# Substitutions in a minibinder against a UspA domain

The target is a UspA domain-containing protein from Nitrososphaerota, and the sequence shown may be just one domain of it.

Target sequence: MLAVEQEKGLKTASSRKILVYVDGNGKDVKALEAAAKMAIEEGAELVVMTVLKKVNRVPYEFIKFVNSERFTDPPHYLYYQYLGRAVLEPYVEMLRTMGVPYELQIEFGDKKERIEAVAKTIKPYKVVMSVNGGIRRQFFGLPLFRAEEGLRLDCPITLIP

Starting minibinder, 63 residues: MNFSNLTYAEEAALASKVFKAILVNFGDDEELMEKLYERIKAGMKKDGYDLSQFTFEEQKRLQ

Modelled complex:
Amino acid sequence: MLAVEQEKGLKTASSRKILVYVDGNGKDVKALEAAAKMAIEEGAELVVMTVLKKVNRVPYEFIKFVNSERFTDPPHYLYYQYLGRAVLEPYVEMLRTMGVPYELQIEFGDKKERIEAVAKTIKPYKVVMSVNGGIRRQFFGLPLFRAEEGLRLDCPITLIP
Amino acid sequence: MNFSNLTYAEEAALASKVFKAILVNFGDDEELMEKLYERIKAGMKKDGYDLSQFTFEEQKRLQ
Repeated sequence: MLAVEQEKGLKTASSRKILVYVDGNGKDVKALEAAAKMAIEEGAELVVMTVLKKVNRVPYEFIKFVNSERFTDPPHYLYYQYLGRAVLEPYVEMLRTMGVPYELQIEFGDKKERIEAVAKTIKPYKVVMSVNGGIRRQFFGLPLFRAEEGLRLDCPITLIP
Repeated sequence: MNFSNLTYAEEAALASKVFKAILVNFGDDEELMEKLYERIKAGMKKDGYDLSQFTFEEQKRLQ
């Protein structure tokens, strides 16, 4: 019988952290893979982060039943929990196959604000994200950056093409 | 927390909420939306919320 720490024994939860941001649309798999390889090579734990938009409008039919004795779960908990899991499911499977120590950070709200706030809390030494998360536009032959690419962090940002 | 004793109307409302959450976040990629909808329904079914009768196409039409 293998010990409870079989997977934990292959990694340490107290090691340095790489934060990787994914949009969850499948177009940033290369960024996740690169971050996972960095975590393995550098002995770090990976924090996989995504930011979901809040659902501010509740369908009228749902409001009618929200106080039903038979509908007991908090409405935001149901869709945030299941949506976040569904979005990250293929990414988690890849990380498990690679054997990368990881944790998930599912946030909701404004992408820039949440990334900066999480980084202040977990203090990663490196942030990884896809260039596909930012739209570069040329102006006199120079690329223009979206606000997300102008993040203000206390650590380097690595963009994966 | 109990496994599902939801009425049909409560299940329909939950399915509508799930679809709306997907739409708000991924409304530009219908193929991804459908994959996510099916994954969420599968996860919910494991927890006792059986939404199998509420298809992606019907939810899309209701929007």

The site combines helical hydrophobic residues (F62, F65, Y79, Y82, L83, A86, V87), charged ones (E61, K64, E89) and loop residues such as N25, K53 and F71. The starting binder meets it mainly through its first two helices.

Nothing here is measured: all structures and outcomes are computed. Each variant is compared with the parent sequence, meaning the best design so far, and substitutions always refer to the binder.

## V18I/I40T/D47G

Problem: Identify the impact of V18I/I40T/D47G on predicted binding strength.

Solution: Predicted binding strengthens, and this variant becomes the parent sequence. In helix 1, the larger I18 reaches target Y79, where valine had no consistent contact. In helix 2, T40 keeps target Y82 and L83 but loses A86, while G47 gives up a hydrogen bond to Y82. The added hydrophobic contact may help, but no substitution is isolated.

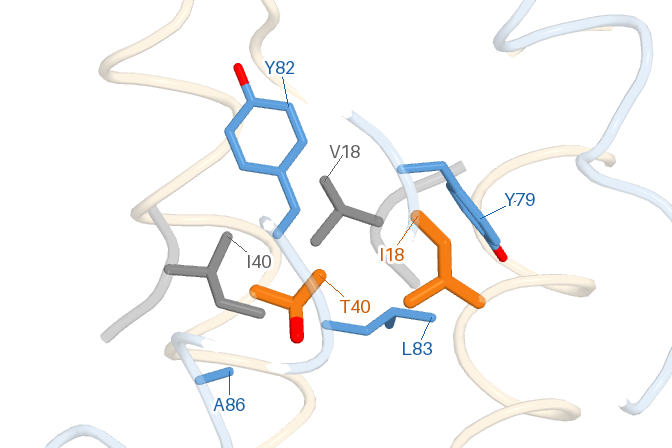
I40T and V18I near target Y79, Y82, L83 and A86, with old side chains gray, new ones orange and target residues blue. Here and below, any dashes link polar atoms that lie close in one sampled model; some don't hold up in repeat predictions, and the text doesn't count them.

## F3Y/V24I/R39M/Y49V

Problem: Is F3Y/V24I/R39M/Y49V predicted to bind more tightly than the parent sequence?

Solution: No; predicted binding is far weaker, and the variant is dropped. Uncharged M39 in helix 2 loses arginine's salt bridge to target E89 and its hydrogen bond to the A86 backbone, a plausible cost. I24 only grazes target K53, V49 still meets target F65, and Y3 has no lasting contact.

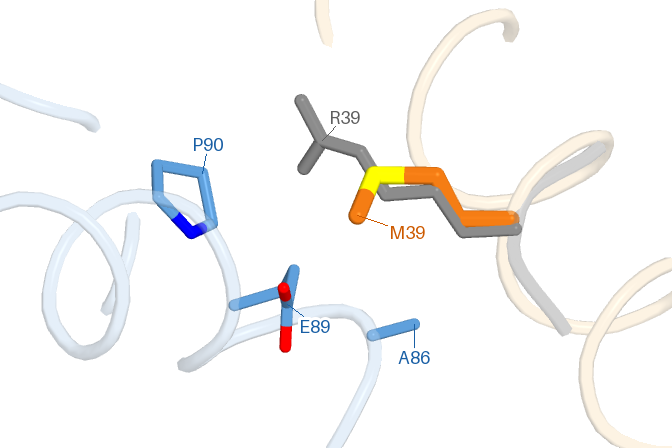
R39M beside target A86, E89 and P90.

## L6I/E10W/V24D/M44F

Problem: True or false: L6I/E10W/V24D/M44F changes predicted binding very little.

Solution: False; predicted binding deteriorates sharply, and the parent sequence stays. The variant cannot be placed reliably, so its contacts are unknown. In the parent, L6 and E10 meet target E61 and K64, V24 meets K53, and M44 meets F62 and Y82. Tryptophan cannot reproduce E10's salt bridge to K64, though any of these substitutions could contribute.

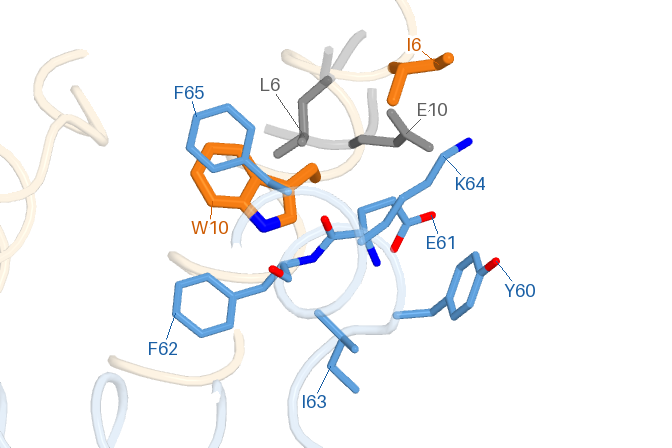
E10W and L6I near target E61, F62, K64 and F65.

## K20H

Problem: Identify the impact of K20H on predicted binding strength.

Solution: Predicted binding is essentially unaffected, so K20 stays. This helix 1 lysine only brushes target V55, and histidine makes no consistent contact, which suggests a peripheral position.

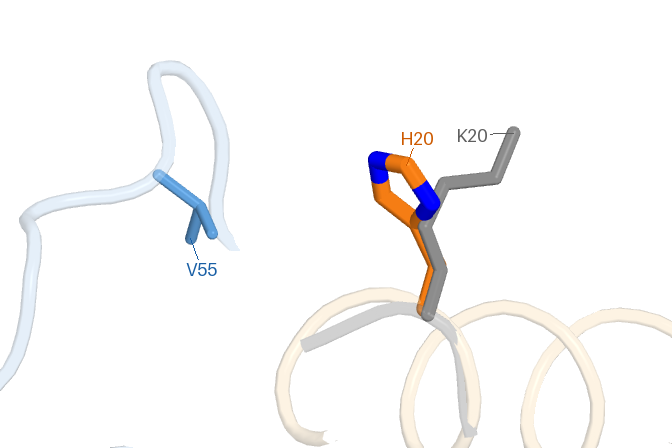
K20H near target V55.

## N5T/L6N/E10D/A21G

Problem: Is N5T/L6N/E10D/A21G predicted to bind more tightly than the parent sequence?

Solution: No; predicted binding is weaker, and the variant is discarded. The binder shifts: loop residues 5 and 6 leave target K64, and the shorter D10 meets F71 instead of forming a salt bridge with K64. G21 remains as marginal as alanine, though glycine can destabilize a helix. Losing the grip around K64 may contribute.

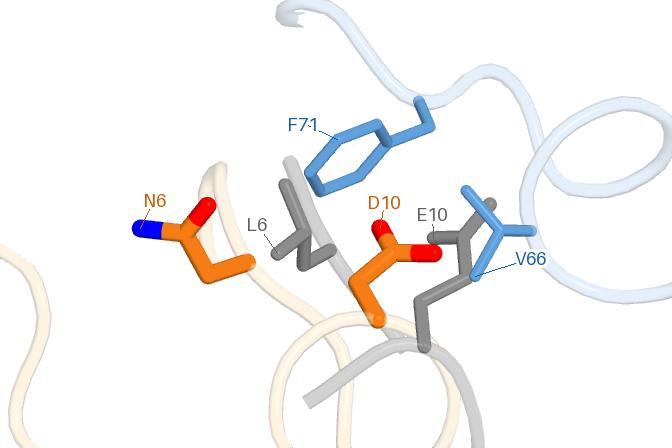
E10D and L6N near target V66 and F71, with the old binder laid onto the new pose.

## L32M

Problem: True or false: L32M changes predicted binding very little.

Solution: False; predicted binding deteriorates, so L32 stays. Both leucine and methionine at this helix 2 position rest against target N25, and binder K17 even gains contact with target E61. The contacts do not explain the decline.

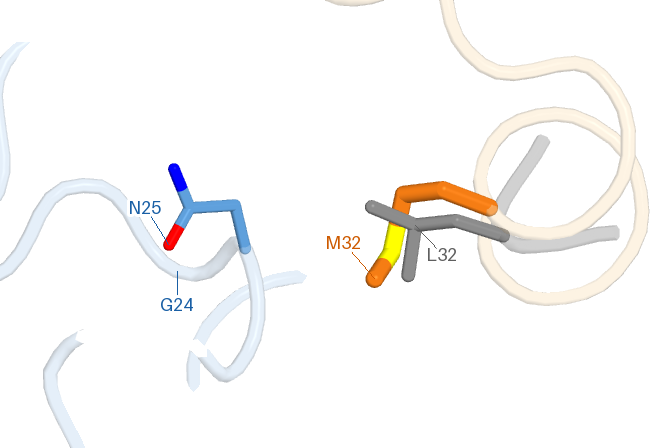
L32M beside target G24 and N25.

## G47D

Problem: Identify the impact of G47D on predicted binding strength.

Solution: Predicted binding strengthens, and this variant becomes the parent sequence. Glycine only skims the target, whereas the restored aspartate lies against target F71 and Y82 and hydrogen bonds to Y82. A carboxylate is a good partner for a tyrosine hydroxyl, which probably explains the gain. The first variant therefore seems to have improved despite D47G.

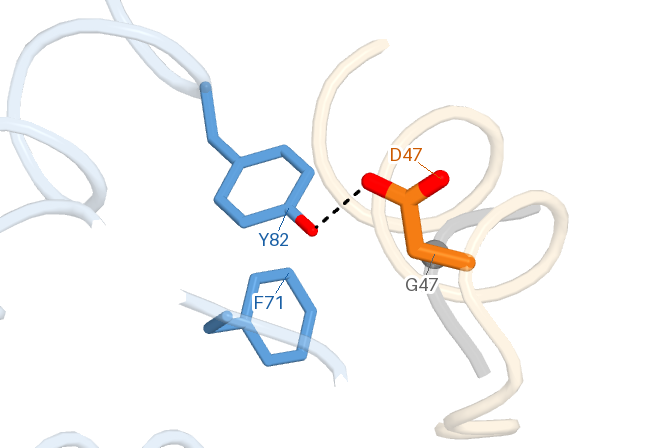
G47D beside target F71 and Y82.

## N5D/K17N/G43Y

Problem: Is N5D/K17N/G43Y predicted to bind more tightly than the parent sequence?

Solution: No; predicted binding is weaker, and the parent sequence stays. In helix 1, N17 keeps target P59 but loses the salt bridge to E61. In helix 2, Y43 adds contacts with target Y82, R85 and A86 and hydrogen bonds to E89, while binder R39 loses its bridge to E89. Tyrosine may be competing for that partner. D5, like asparagine, hardly reaches target K64.

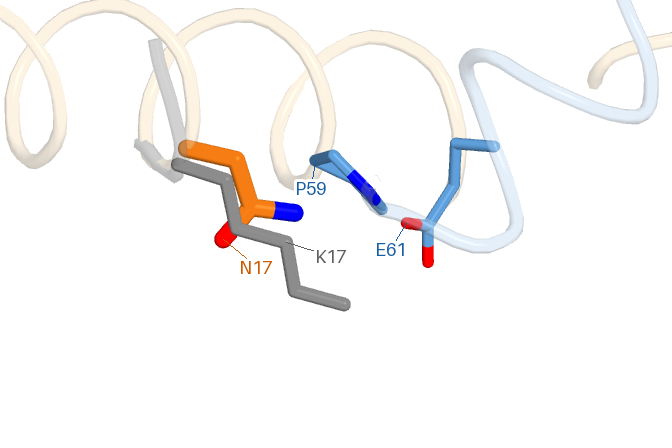
K17N beside target P59 and E61.

## A13I/L14M/V24D

Problem: True or false: A13I/L14M/V24D changes predicted binding very little.

Solution: False; predicted binding deteriorates, and the variant is dropped. The pose shifts, with the bulkier I13 moving from target E61 to V58, F62 and F71, and M14 losing leucine's contacts with P59, E61 and F62. D24 keeps only the backbone hydrogen bond to target K53. Extra bulk may push helix 1 out of place.

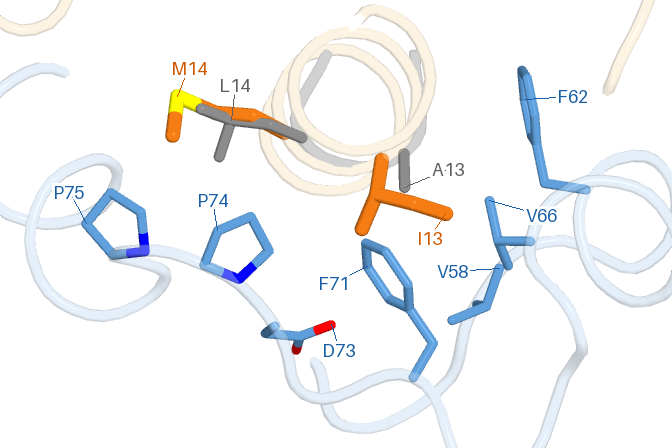
L14M and A13I near target V58, F62, F71 and P74, with the old binder laid onto the new pose.

## K17G

Problem: Identify the impact of K17G on predicted binding strength.

Solution: Predicted binding is about the same, so K17 stays. Glycine loses target P59 and the E61 salt bridge, and as the binder shifts, its E10 also parts from target K64. Binder I18, I22 and F26 gain contacts with target Y79, L83 and L52, respectively. These hydrophobic contacts may compensate, so neither bridge appears essential.

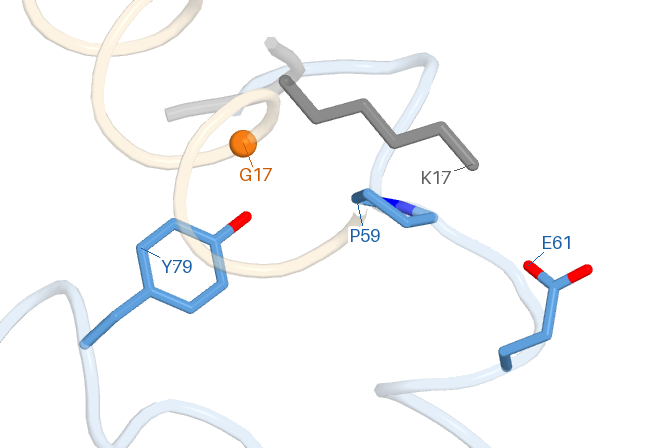
K17G near target P59, E61 and Y79.

## T7S

Problem: Is T7S predicted to bind more tightly than the parent sequence?

Solution: No, predicted binding is essentially unchanged, and T7 stays. Neither small hydroxyl side chain engages the target from this loop, so losing a methyl group probably matters little.

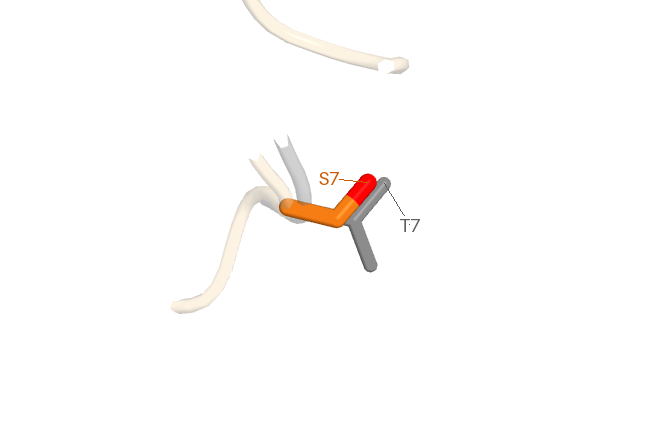
T7S, with no target residue close enough to be drawn.

## T40V/M44L/Y49F/L62Q

Problem: True or false: T40V/M44L/Y49F/L62Q changes predicted binding very little.

Solution: False; predicted binding improves, and this variant becomes the parent sequence. V40 settles against target L83, which threonine only grazed. L44 keeps target Y82 but gives up F62 and F65, loop residue F49 meets F65 as tyrosine did, and binder position 62 in helix 3 stays off the interface. Removing hydroxyls beside a hydrophobic surface may help, although no substitution can be credited alone.

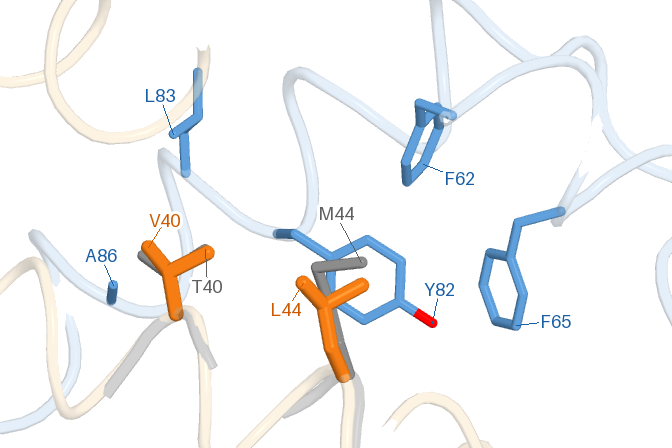
M44L and T40V near target F62, F65, Y82, L83 and A86.

## F3I/S4R/I22Y

Problem: Identify the impact of F3I/S4R/I22Y on predicted binding strength.

Solution: Predicted binding weakens greatly, and the variant is discarded. Loop residue R4 forms a salt bridge with target E69, and helix 1 residue Y22 hydrogen bonds to the target Y79 backbone, while position 3 remains out of contact. These additions come in a different pose, which apparently suits the site less well.

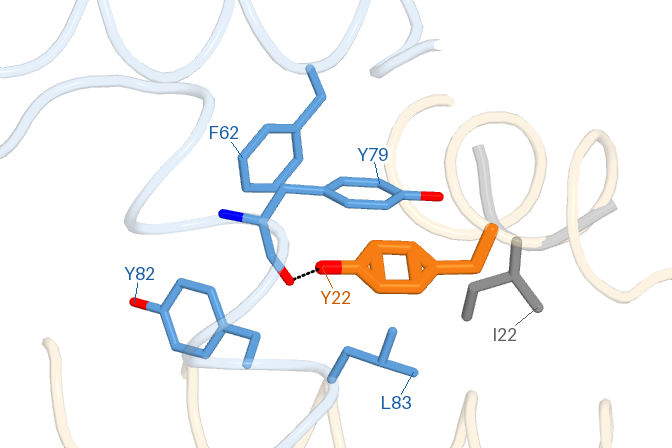
I22Y near target F62, Y79, Y82 and L83, with the old binder laid onto the new pose.

## I18V/R39Y/L44D

Problem: Is I18V/R39Y/L44D predicted to bind more tightly than the parent sequence?

Solution: No; predicted binding is far weaker, and the parent sequence stays. No reliable placement emerges, so explanations are tentative. Y39 cannot form arginine's salt bridge with target E89, and D44 puts a charge where leucine met the ring of target Y82. V18 trims a side chain that only brushed target Y79.

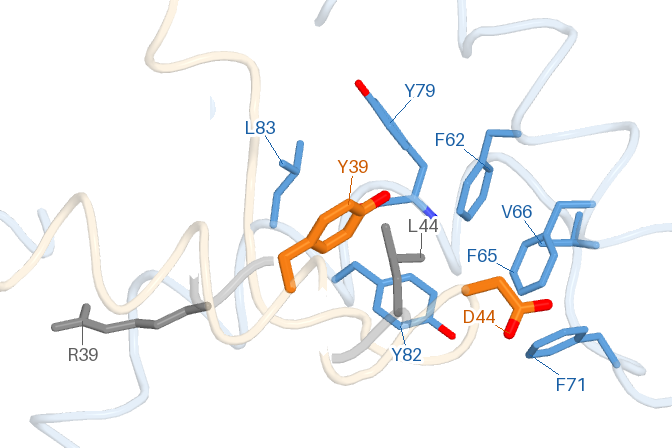
R39Y and L44D near target F62, F65, Y82 and L83, with the variant laid onto the earlier design's pose.

## L36Y

Problem: True or false: L36Y changes predicted binding very little.

Solution: False; predicted binding deteriorates, so L36 stays. Leucine in helix 2 sits against target A86 and V87. Tyrosine keeps V87 and hydrogen bonds to the target G24 backbone, but binder V24 loses its backbone bond to target K53. The larger, more polar ring may fit this nonpolar patch less well.

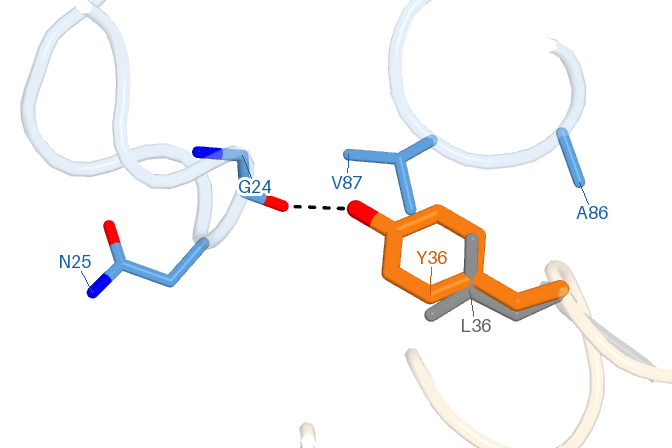
L36Y among target G24, N25, A86 and V87.

## N5L

Problem: Identify the impact of N5L on predicted binding strength.

Solution: Predicted binding is about the same, so N5 stays. Leucine reaches target K64 less well than asparagine, and binder L6 loses target F65. These loop contacts seem to contribute little.

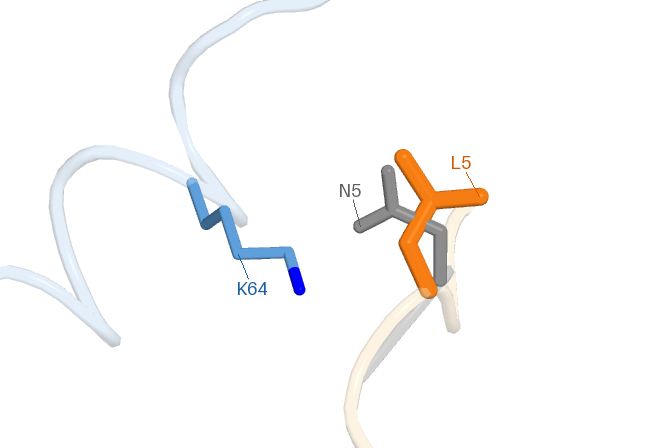
N5L near target K64.

## V24Y/L36Y/V40Y

Problem: Is V24Y/L36Y/V40Y predicted to bind more tightly than the parent sequence?

Solution: No; predicted binding is weaker, and the variant is dropped. Y24 preserves the contacts with target K53. Y36 keeps target A86 and V87 and bonds to the G24 backbone, while Y40 keeps L83, adds Y82 and bonds to the Y79 backbone. Binder N25 loses target L52. L36Y alone is already unfavorable, so the other tyrosines cannot be judged separately.

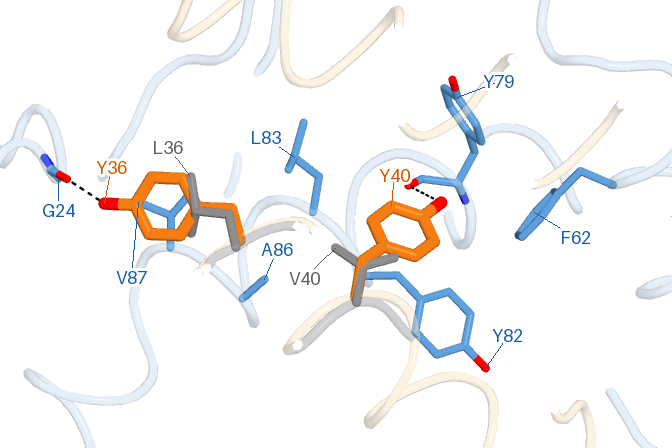
V40Y and L36Y near target G24, Y79, Y82, L83, A86 and V87.

## The final design

The best design carries V18I/I40V/M44L/Y49F/L62Q relative to the start. It is predicted to bind far better, with a confidently modelled interface.

Final sequence: MNFSNLTYAEEAALASKIFKAILVNFGDDEELMEKLYERVKAGLKKDGFDLSQFTFEEQKRQQ

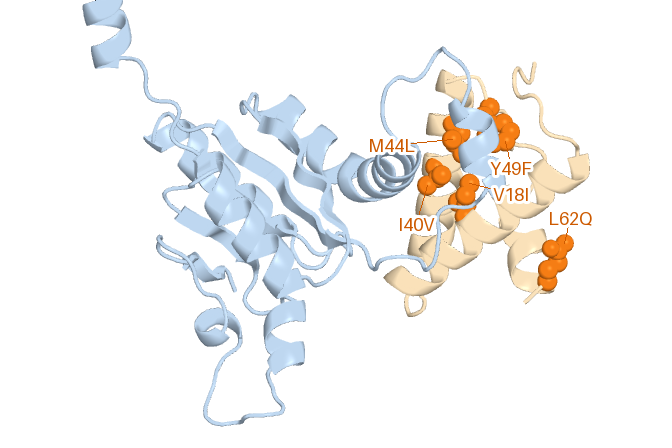
The final complex, with the target pale blue, the binder pale orange and side chains that differ from the start as orange spheres.

## What this target wants

The predictions favor aliphatic side chains along binder helix 2: L36 against target A86 and V87, V40 against L83, and L44 against Y82, with F49 nearby on F65. Polar anchors accompany them. Binder D47, which hydrogen bonds to target Y82, has the most direct support. Binder R39 pairs with target E89, and both variants replacing it fare far worse, though each carries other substitutions.

In the final model, binder V24 and N25 hydrogen bond with target K53, while L6, E10, A13 and L14 cover the region around target E61 and K64. Keeping position 13 small and leucine at 6 and 14 looks safest, on evidence from combined substitutions. Binder positions 5, 7, 17 and 20 each tolerate the single substitution tried.

The predictions disfavor methionine at 32, tyrosine at 36 and glycine at 47, and probably a charge at 44. They also caution against adding large residues simply to gain contacts, since new hydrogen bonds repeatedly accompany lost contacts or a changed pose.